Substitutions in a nanobody directed at a SecDF P1 head subdomain protein

The target, a SecDF P1 head subdomain domain-containing protein from the Rhizobium/Agrobacterium group, possibly a single domain of it: MFGETSQQGSVLVRLDRERAQAFAKFTRDHLQKPINILIDGEVSATRVIRDPVVSGSFPISGLASAKAADALSARLASGRSVLTVAPAD

The starting nanobody, numbered sequentially rather than by an antibody scheme: QVQLVESGGGLVQPGGSLRLSCAASGFTISSSVMGWYRQAPGKQRELVARFIIGRPAKYADSVKGRFTISGDNAKNTVYLQMNSLKPEDTAVYYCNAEVDEGGYTRLAMLYWGQGTQVTVSS

Structure prediction before any mutation:
Amino acid sequence: MFGETSQQGSVLVRLDRERAQAFAKFTRDHLQKPINILIDGEVSATRVIRDPVVSGSFPISGLASAKAADALSARLASGRSVLTVAPAD
Amino acid sequence: QVQLVESGGGLVQPGGSLRLSCAASGFTISSSVMGWYRQAPGKQRELVARFIIGRPAKYADSVKGRFTISGDNAKNTVYLQMNSLKPEDTAVYYCNAEVDEGGYTRLAMLYWGQGTQVTVSS
């Protein structure tokens, strides 16, 4: 489960406790490696992990507009869209 | 918004030289990790050169002494000077940027150019 807030073409993803712990382990296991953030199976962003993400929060940036960010936030919050993360190598 | 555009590729004889350019827009290269990667047919993309401008660069062993990465902050452009070219340097060369995301530093945005073909053949 996750929460989102949007501003200026970005969405802040907030993961529930279980998923936050899994993401912390994932980011720890993939330090300095690229990962893909996928929305409904399509790559939305590729990132390089500099440090483990232990807070359970991270941004999705580079969206076309604040309107696009709001739409994505609504779809994720409602469950109409699914966010996944995977290694990009 | 963020864009990397490579140029300078082409056909060259062994022993020749080429200079690749990567013009960046949408961010400032001076505070980003910039690099060049290459991919030959049937092979995985591999690091060629990587640096933060003003700091020592990291090079693949296969290109050390022959290739030099550099940057021009005023033009927001990164270069790869390739000397003493060999047939095994034939590949598509990609410019790469790792760009910090505002005040969030734990994950960097990763951007790639479209690539420029370098062919070394007699």

All structures and binding effects here are computed rather than measured, and could be mistaken.

Trial 1 is V33Y, in CDR1. Introduced into the starting binder, which is the first template, it is predicted to be neutral for binding. A small branched side chain becomes a large aromatic one, but neither version settles into a reliable position on the target. The template stays.

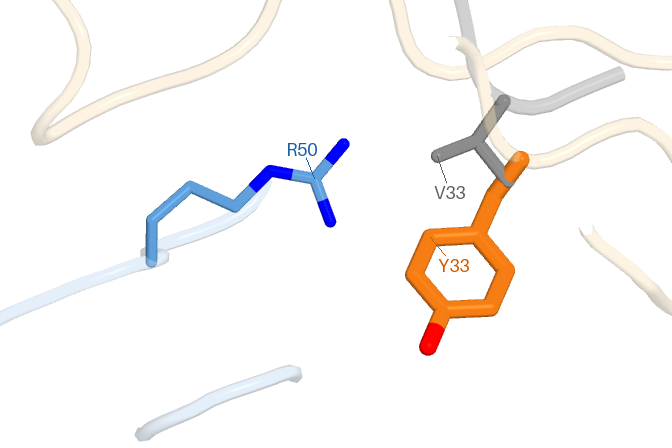
V33Y near target Arg50, with the old side chain in gray, the new one in orange and target residues in blue. Only one of the repeated predictions is pictured each time, with dashes for its possible hydrogen bonds; the text goes by what most predictions agree on, which may be fewer bonds.

Trial 2 is E101A, in CDR3. With this variant, binding is expected to decrease relative to the template. Alanine removes a negative charge from the loop. Both placements are uncertain, so the loss cannot be traced to a contact, and Glu101 is kept.

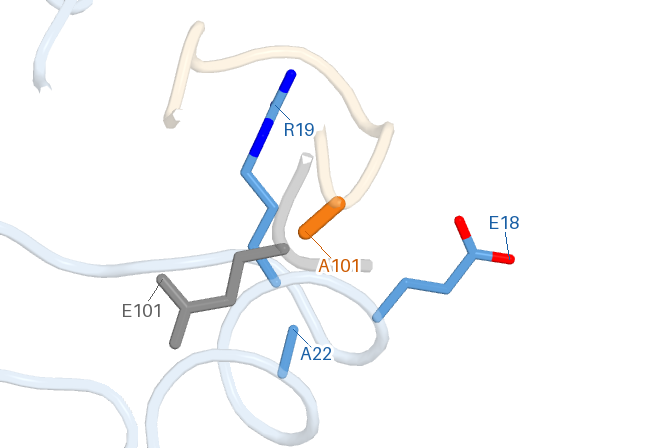
E101A with target Glu18, Arg19 and Ala22, the old binder overlaid on the new pose.

Trial 3 is T105Y+L110H. Against the target, this form is predicted to perform worse than the template. Two CDR3 positions gain rings with polar groups, again without a dependable model of the complex. Their effects cannot be separated, and both are dropped.

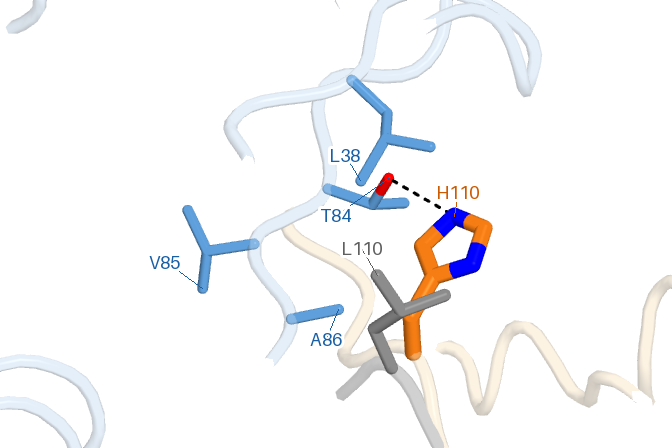
L110H with target Leu38, Thr84, Val85 and Ala86, the old binder overlaid on the new pose.

Trial 4 is L110P. In this binder it is a predicted setback for binding. Proline restricts the backbone and removes its amide hydrogen, either of which could matter, though the binding mode is too uncertain to tell. The template keeps Leu110.

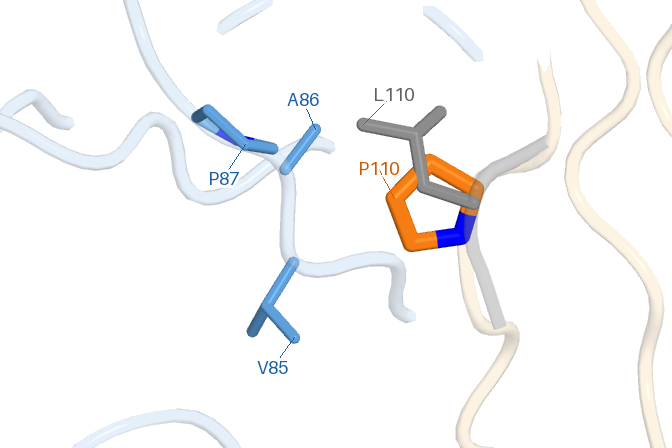
L110P with target Val85, Ala86 and Pro87, the old binder overlaid on the new pose.

Trial 5 is M109F. Binding is expected to fall below that of the template. A flexible hydrophobic side chain in CDR3 becomes a rigid, bulkier one. No trustworthy contacts explain the result, and the substitution is set aside.

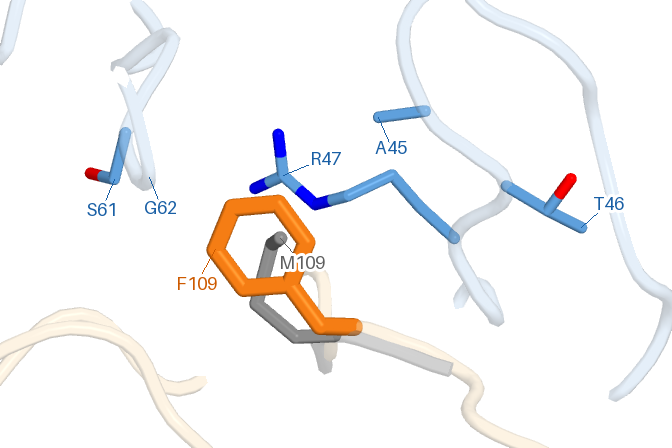
M109F with target Ala45, Thr46, Arg47, Ser61 and Gly62.

Trial 6 is L110S. This form is computed to do worse than the template, which stays. The interface remains unresolved, but with small, polar serine joining proline as a poorer choice, position 110 may need a sizeable hydrophobic side chain.

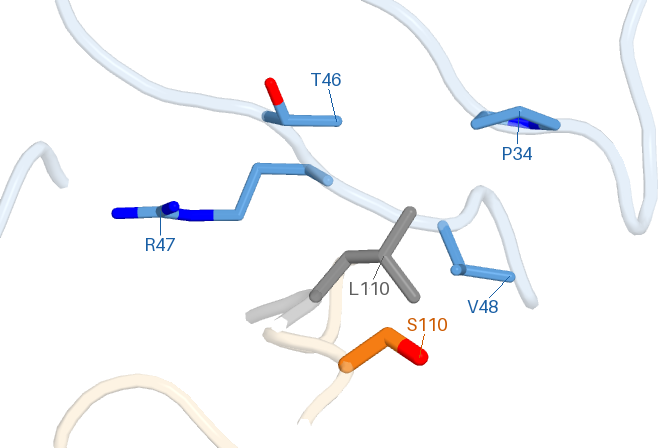
L110S with target Pro34, Thr46, Arg47 and Val48.

Trial 7 is E98A+L107Y. Together these are a predicted setback for binding. CDR3 loses an acid and trades an aliphatic side chain for a phenol. The binder still has no well-defined site, neither substitution can be singled out, and both are discarded.

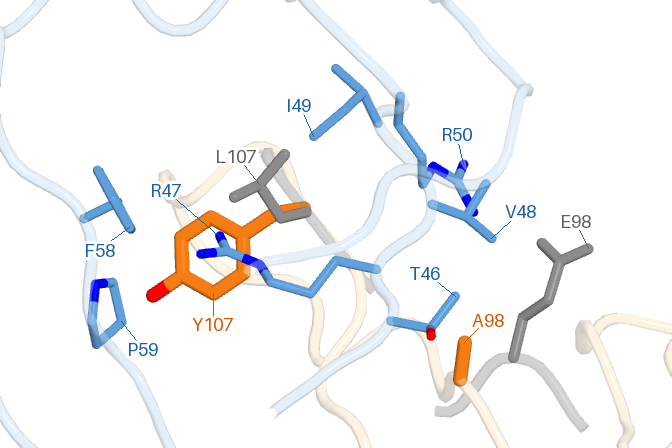
E98A+L107Y with target Thr46 through Arg50, Phe58 and Pro59.

Trial 8 is R106H+M109P. With this pair, binding is expected to increase relative to the template, and a well-defined complex appears for the first time. Binder His106 forms backbone-to-backbone hydrogen bonds with target Arg50 and Asp51, rests against Asp51, and also hydrogen-bonds to the backbone of Pro52. Binder Pro109 lies against target Arg47.

Removing an arginine may ease the approach to a stretch carrying target Arg47 and Arg50, while proline may steady CDR3 in a suitable shape. Neither substitution is tested alone, so the gain belongs to the pair. Both enter the template.

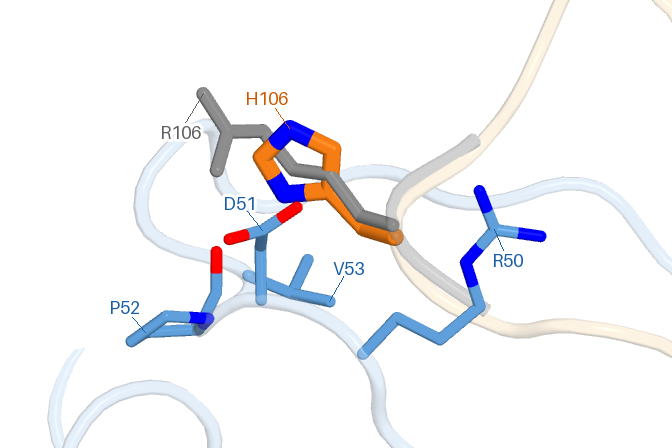
R106H with target Arg50, Asp51, Pro52 and Val53.

Trial 9 is H106L. This form is predicted to perform far worse than the new template, and the complex is no longer placed with any certainty. Leucine could in principle make the same backbone bonds to target Arg50 and Asp51, but its side chain cannot hydrogen-bond to Pro52. That suggests the compact, polar imidazole helps seat the binder on this target loop. His106 stays.

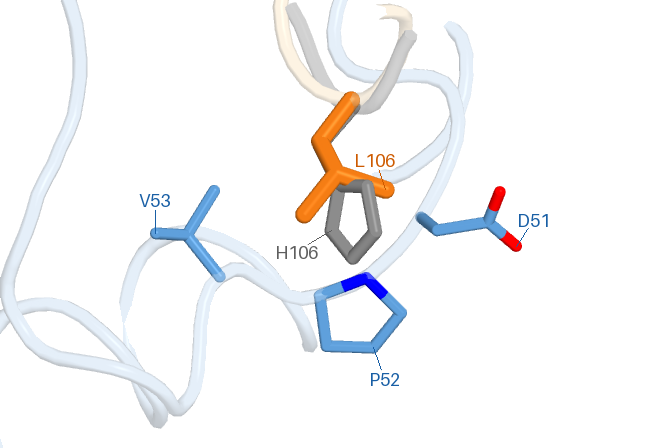
H106L with target Asp51, Pro52 and Val53.

Trial 10 is L110F. Introduced into the template, it is a large predicted improvement for binding. Binder Leu110 touches target Thr46 and Val48 and shares a backbone hydrogen bond with Thr46. Phe110 keeps these contacts and also reaches Pro34 and Arg47. The broad nonpolar ring probably covers this patch more fully, which fits the earlier poor showing of serine and proline.

Elsewhere, binder framework residues Tyr37 and Arg45 come against target Pro34 and Asp89, respectively, and binder Arg50 in CDR2 hydrogen-bonds to target Gln32. Binder Glu101 loses a hydrogen bond to target Ser61, and Pro109 leaves Arg47. Part of the gain may therefore come from a shift in how the nanobody sits. Phe110 is carried forward.

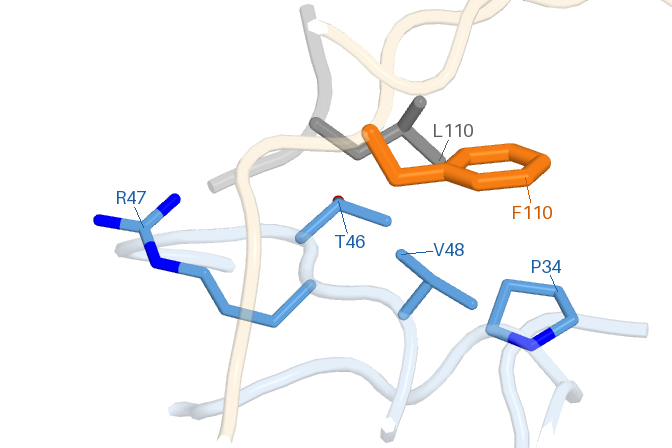
L110F with target Pro34, Thr46, Arg47 and Val48.

Trial 11 is E98D+Y104D. Binding is expected to drop sharply relative to the template. In the template, binder Glu98 lies against target Val48 and Arg50 and forms a salt bridge with the latter, while binder Tyr104 rests on target Phe58 and Pro59. The variant has no reliable binding mode. Asp98 may be too short for the salt bridge, and Asp104 would put a charge where a ring met a nonpolar surface. Either could be responsible, and neither is kept.

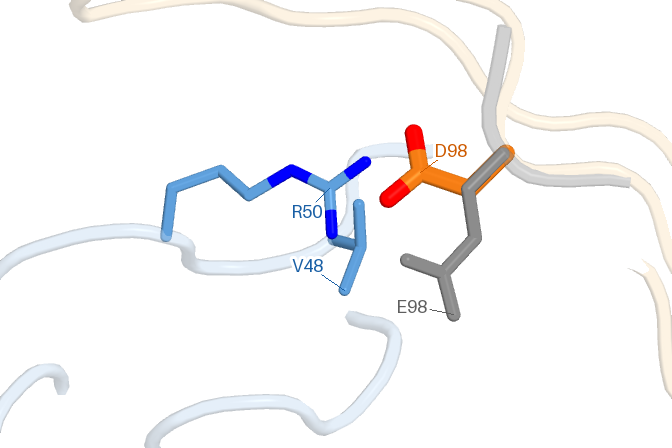
E98D with target Val48 and Arg50, the variant overlaid on the earlier design's pose.

Trial 12 is L107M. This form is computed to perform far worse than the template. Binder Met107 touches the same target residues as Leu107, namely Arg47, Ile49, Val53 and Phe58, so the local contacts do not explain the drop.

Farther away, the changes seen with L110F reverse. Binder Tyr37, Arg45 and Arg50 lose their contacts with target Pro34, Asp89 and Gln32, while binder Glu101 regains target Ser61 and Pro109 regains Arg47. Branched leucine may hold the nanobody at a better angle than flexible methionine does. Leu107 is retained.

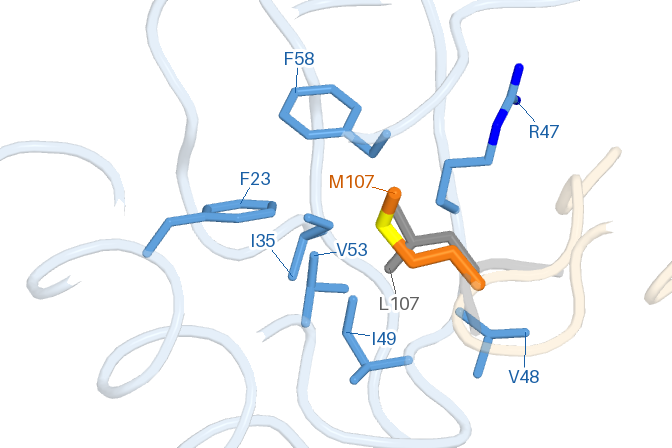
L107M with target Phe23, Ile35, Arg47, Val48, Ile49, Val53 and Phe58.

Trial 13 is Y104F. In this binder it is a large predicted setback, and the placement becomes uncertain. Only a hydroxyl is removed, and the ring that meets target Phe58 and Pro59 remains. No hydrogen bond is seen for binder Tyr104, so its contacts leave the result unexplained. An aromatic ring alone appears insufficient, and tyrosine stays.

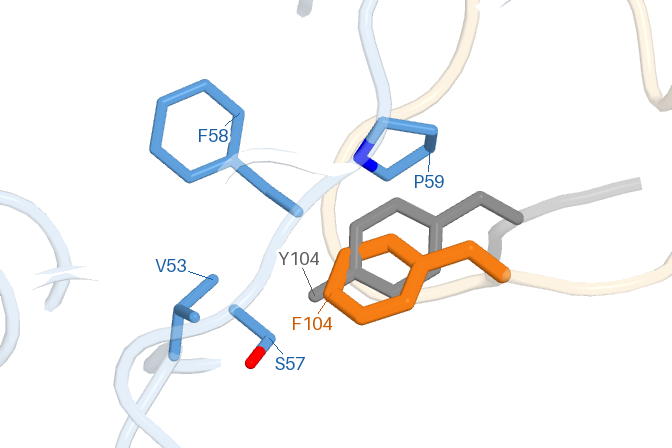
Y104F with target Val53, Ser57, Phe58 and Pro59.

Trial 14 is H106L, now on the template containing Phe110. Binding is expected to decrease steeply. Binder His106 ties down target Arg50, Asp51 and Pro52 as before, and leucine again leaves the complex poorly defined. The extra contacts around Phe110 apparently cannot compensate, so the template is unchanged.

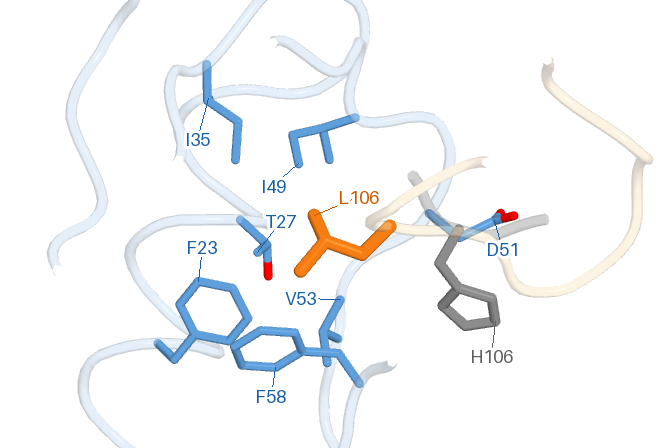
H106L with target Phe23, Thr27, Ile35, Ile49, Asp51, Val53 and Phe58.

Trial 15 is Y104L+L107V. This form is predicted to fare far worse than the template, with no dependable position on the target. Binder Leu104 lacks the phenol that lies on target Phe58 and Pro59, and the shorter Val107 may not span target Arg47, Ile49, Val53 and Phe58. Both positions are already known to be sensitive in these models, but their shares of this loss are unknown. Both substitutions are dropped.

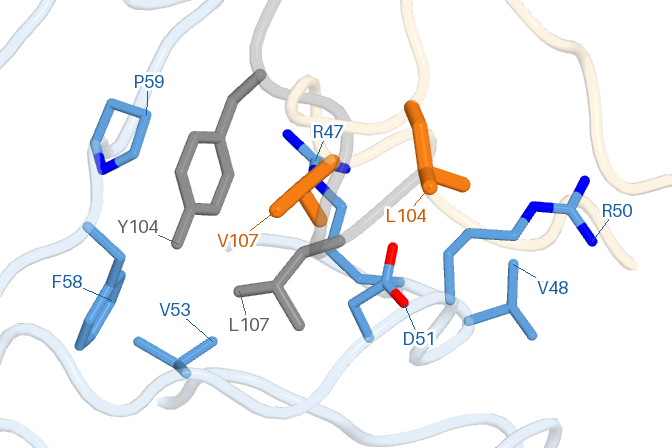
Y104L+L107V with target Arg47, Val48, Arg50, Asp51, Val53, Phe58 and Pro59, the variant overlaid on the earlier design's pose.

Trial 16 is A108I. Introduced into the template, it is a predicted improvement for binding. Binder Ala108 meets target Val48 only through backbone hydrogen bonding. Ile108 preserves that and adds side-chain contact with target Val48 and Arg50. Isoleucine probably covers nonpolar surface that alanine leaves open, and its beta-branching suits an extended backbone alongside a target strand. It is kept.

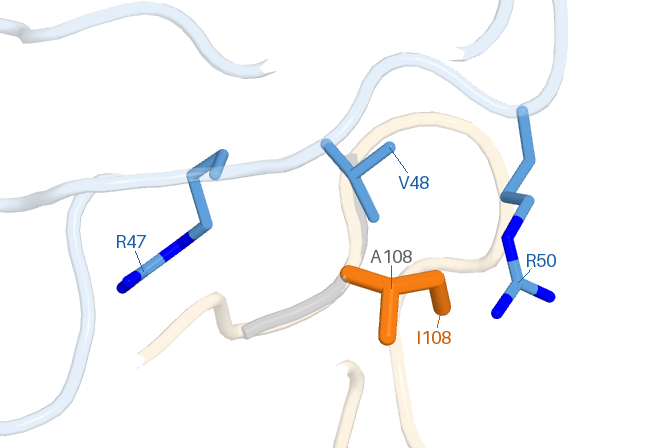
A108I with target Arg47, Val48 and Arg50.

The best design overall carries R106H+A108I+M109P+L110F. It has a confidently modelled interface and is predicted to bind far better than the starting nanobody.

Its sequence: QVQLVESGGGLVQPGGSLRLSCAASGFTISSSVMGWYRQAPGKQRELVARFIIGRPAKYADSVKGRFTISGDNAKNTVYLQMNSLKPEDTAVYYCNAEVDEGGYTHLIPFYWGQGTQVTVSS

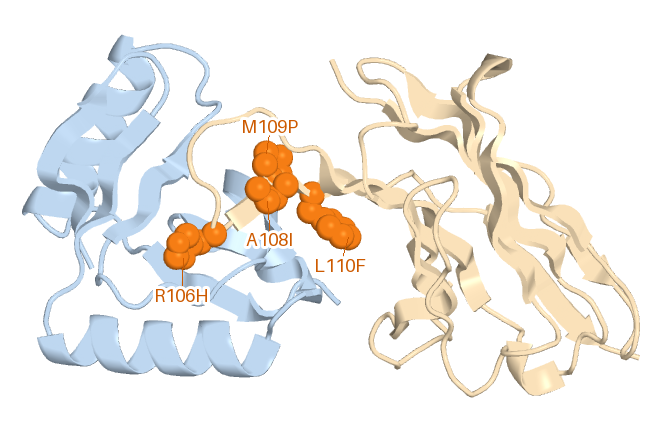
The final complex, with the target in pale blue, the binder in pale orange and side chains that differ from the start as orange spheres.

The predictions favor a CDR3 that runs along the target from Thr46 to Asp51, with backbone hydrogen bonds from binder positions 110, 108 and 106. Position 110 prefers phenylalanine over target Pro34 and Thr46 to Val48. Position 108 benefits from a branched hydrophobic side chain against target Val48 and Arg50, and position 106 prefers histidine beside target Asp51 and Pro52. Leucine at 107 suits the largely hydrophobic patch around target Ile49, Val53 and Phe58, and tyrosine at 104 suits Phe58 and Pro59.

Binder Glu98 pairs with target Arg50, and binder Pro109 again touches target Arg47 in the final model, though neither is tested in isolation. In the framework, Tyr37 and Trp112 meet target Pro34, while Tyr37 and Arg45 meet target Asp89. Binder Arg50 ends up close to target Arg50, a possible repulsion that remains untested.

The predictions disfavor leucine at 106, methionine at 107, phenylalanine at 104 and the combinations that shorten Glu98 or Leu107 while replacing Tyr104. On the starting binder they also disfavor serine or proline at 110, phenylalanine at 109 and alanine at 101. At 104 and 107, even conservative substitutions carry a large predicted cost.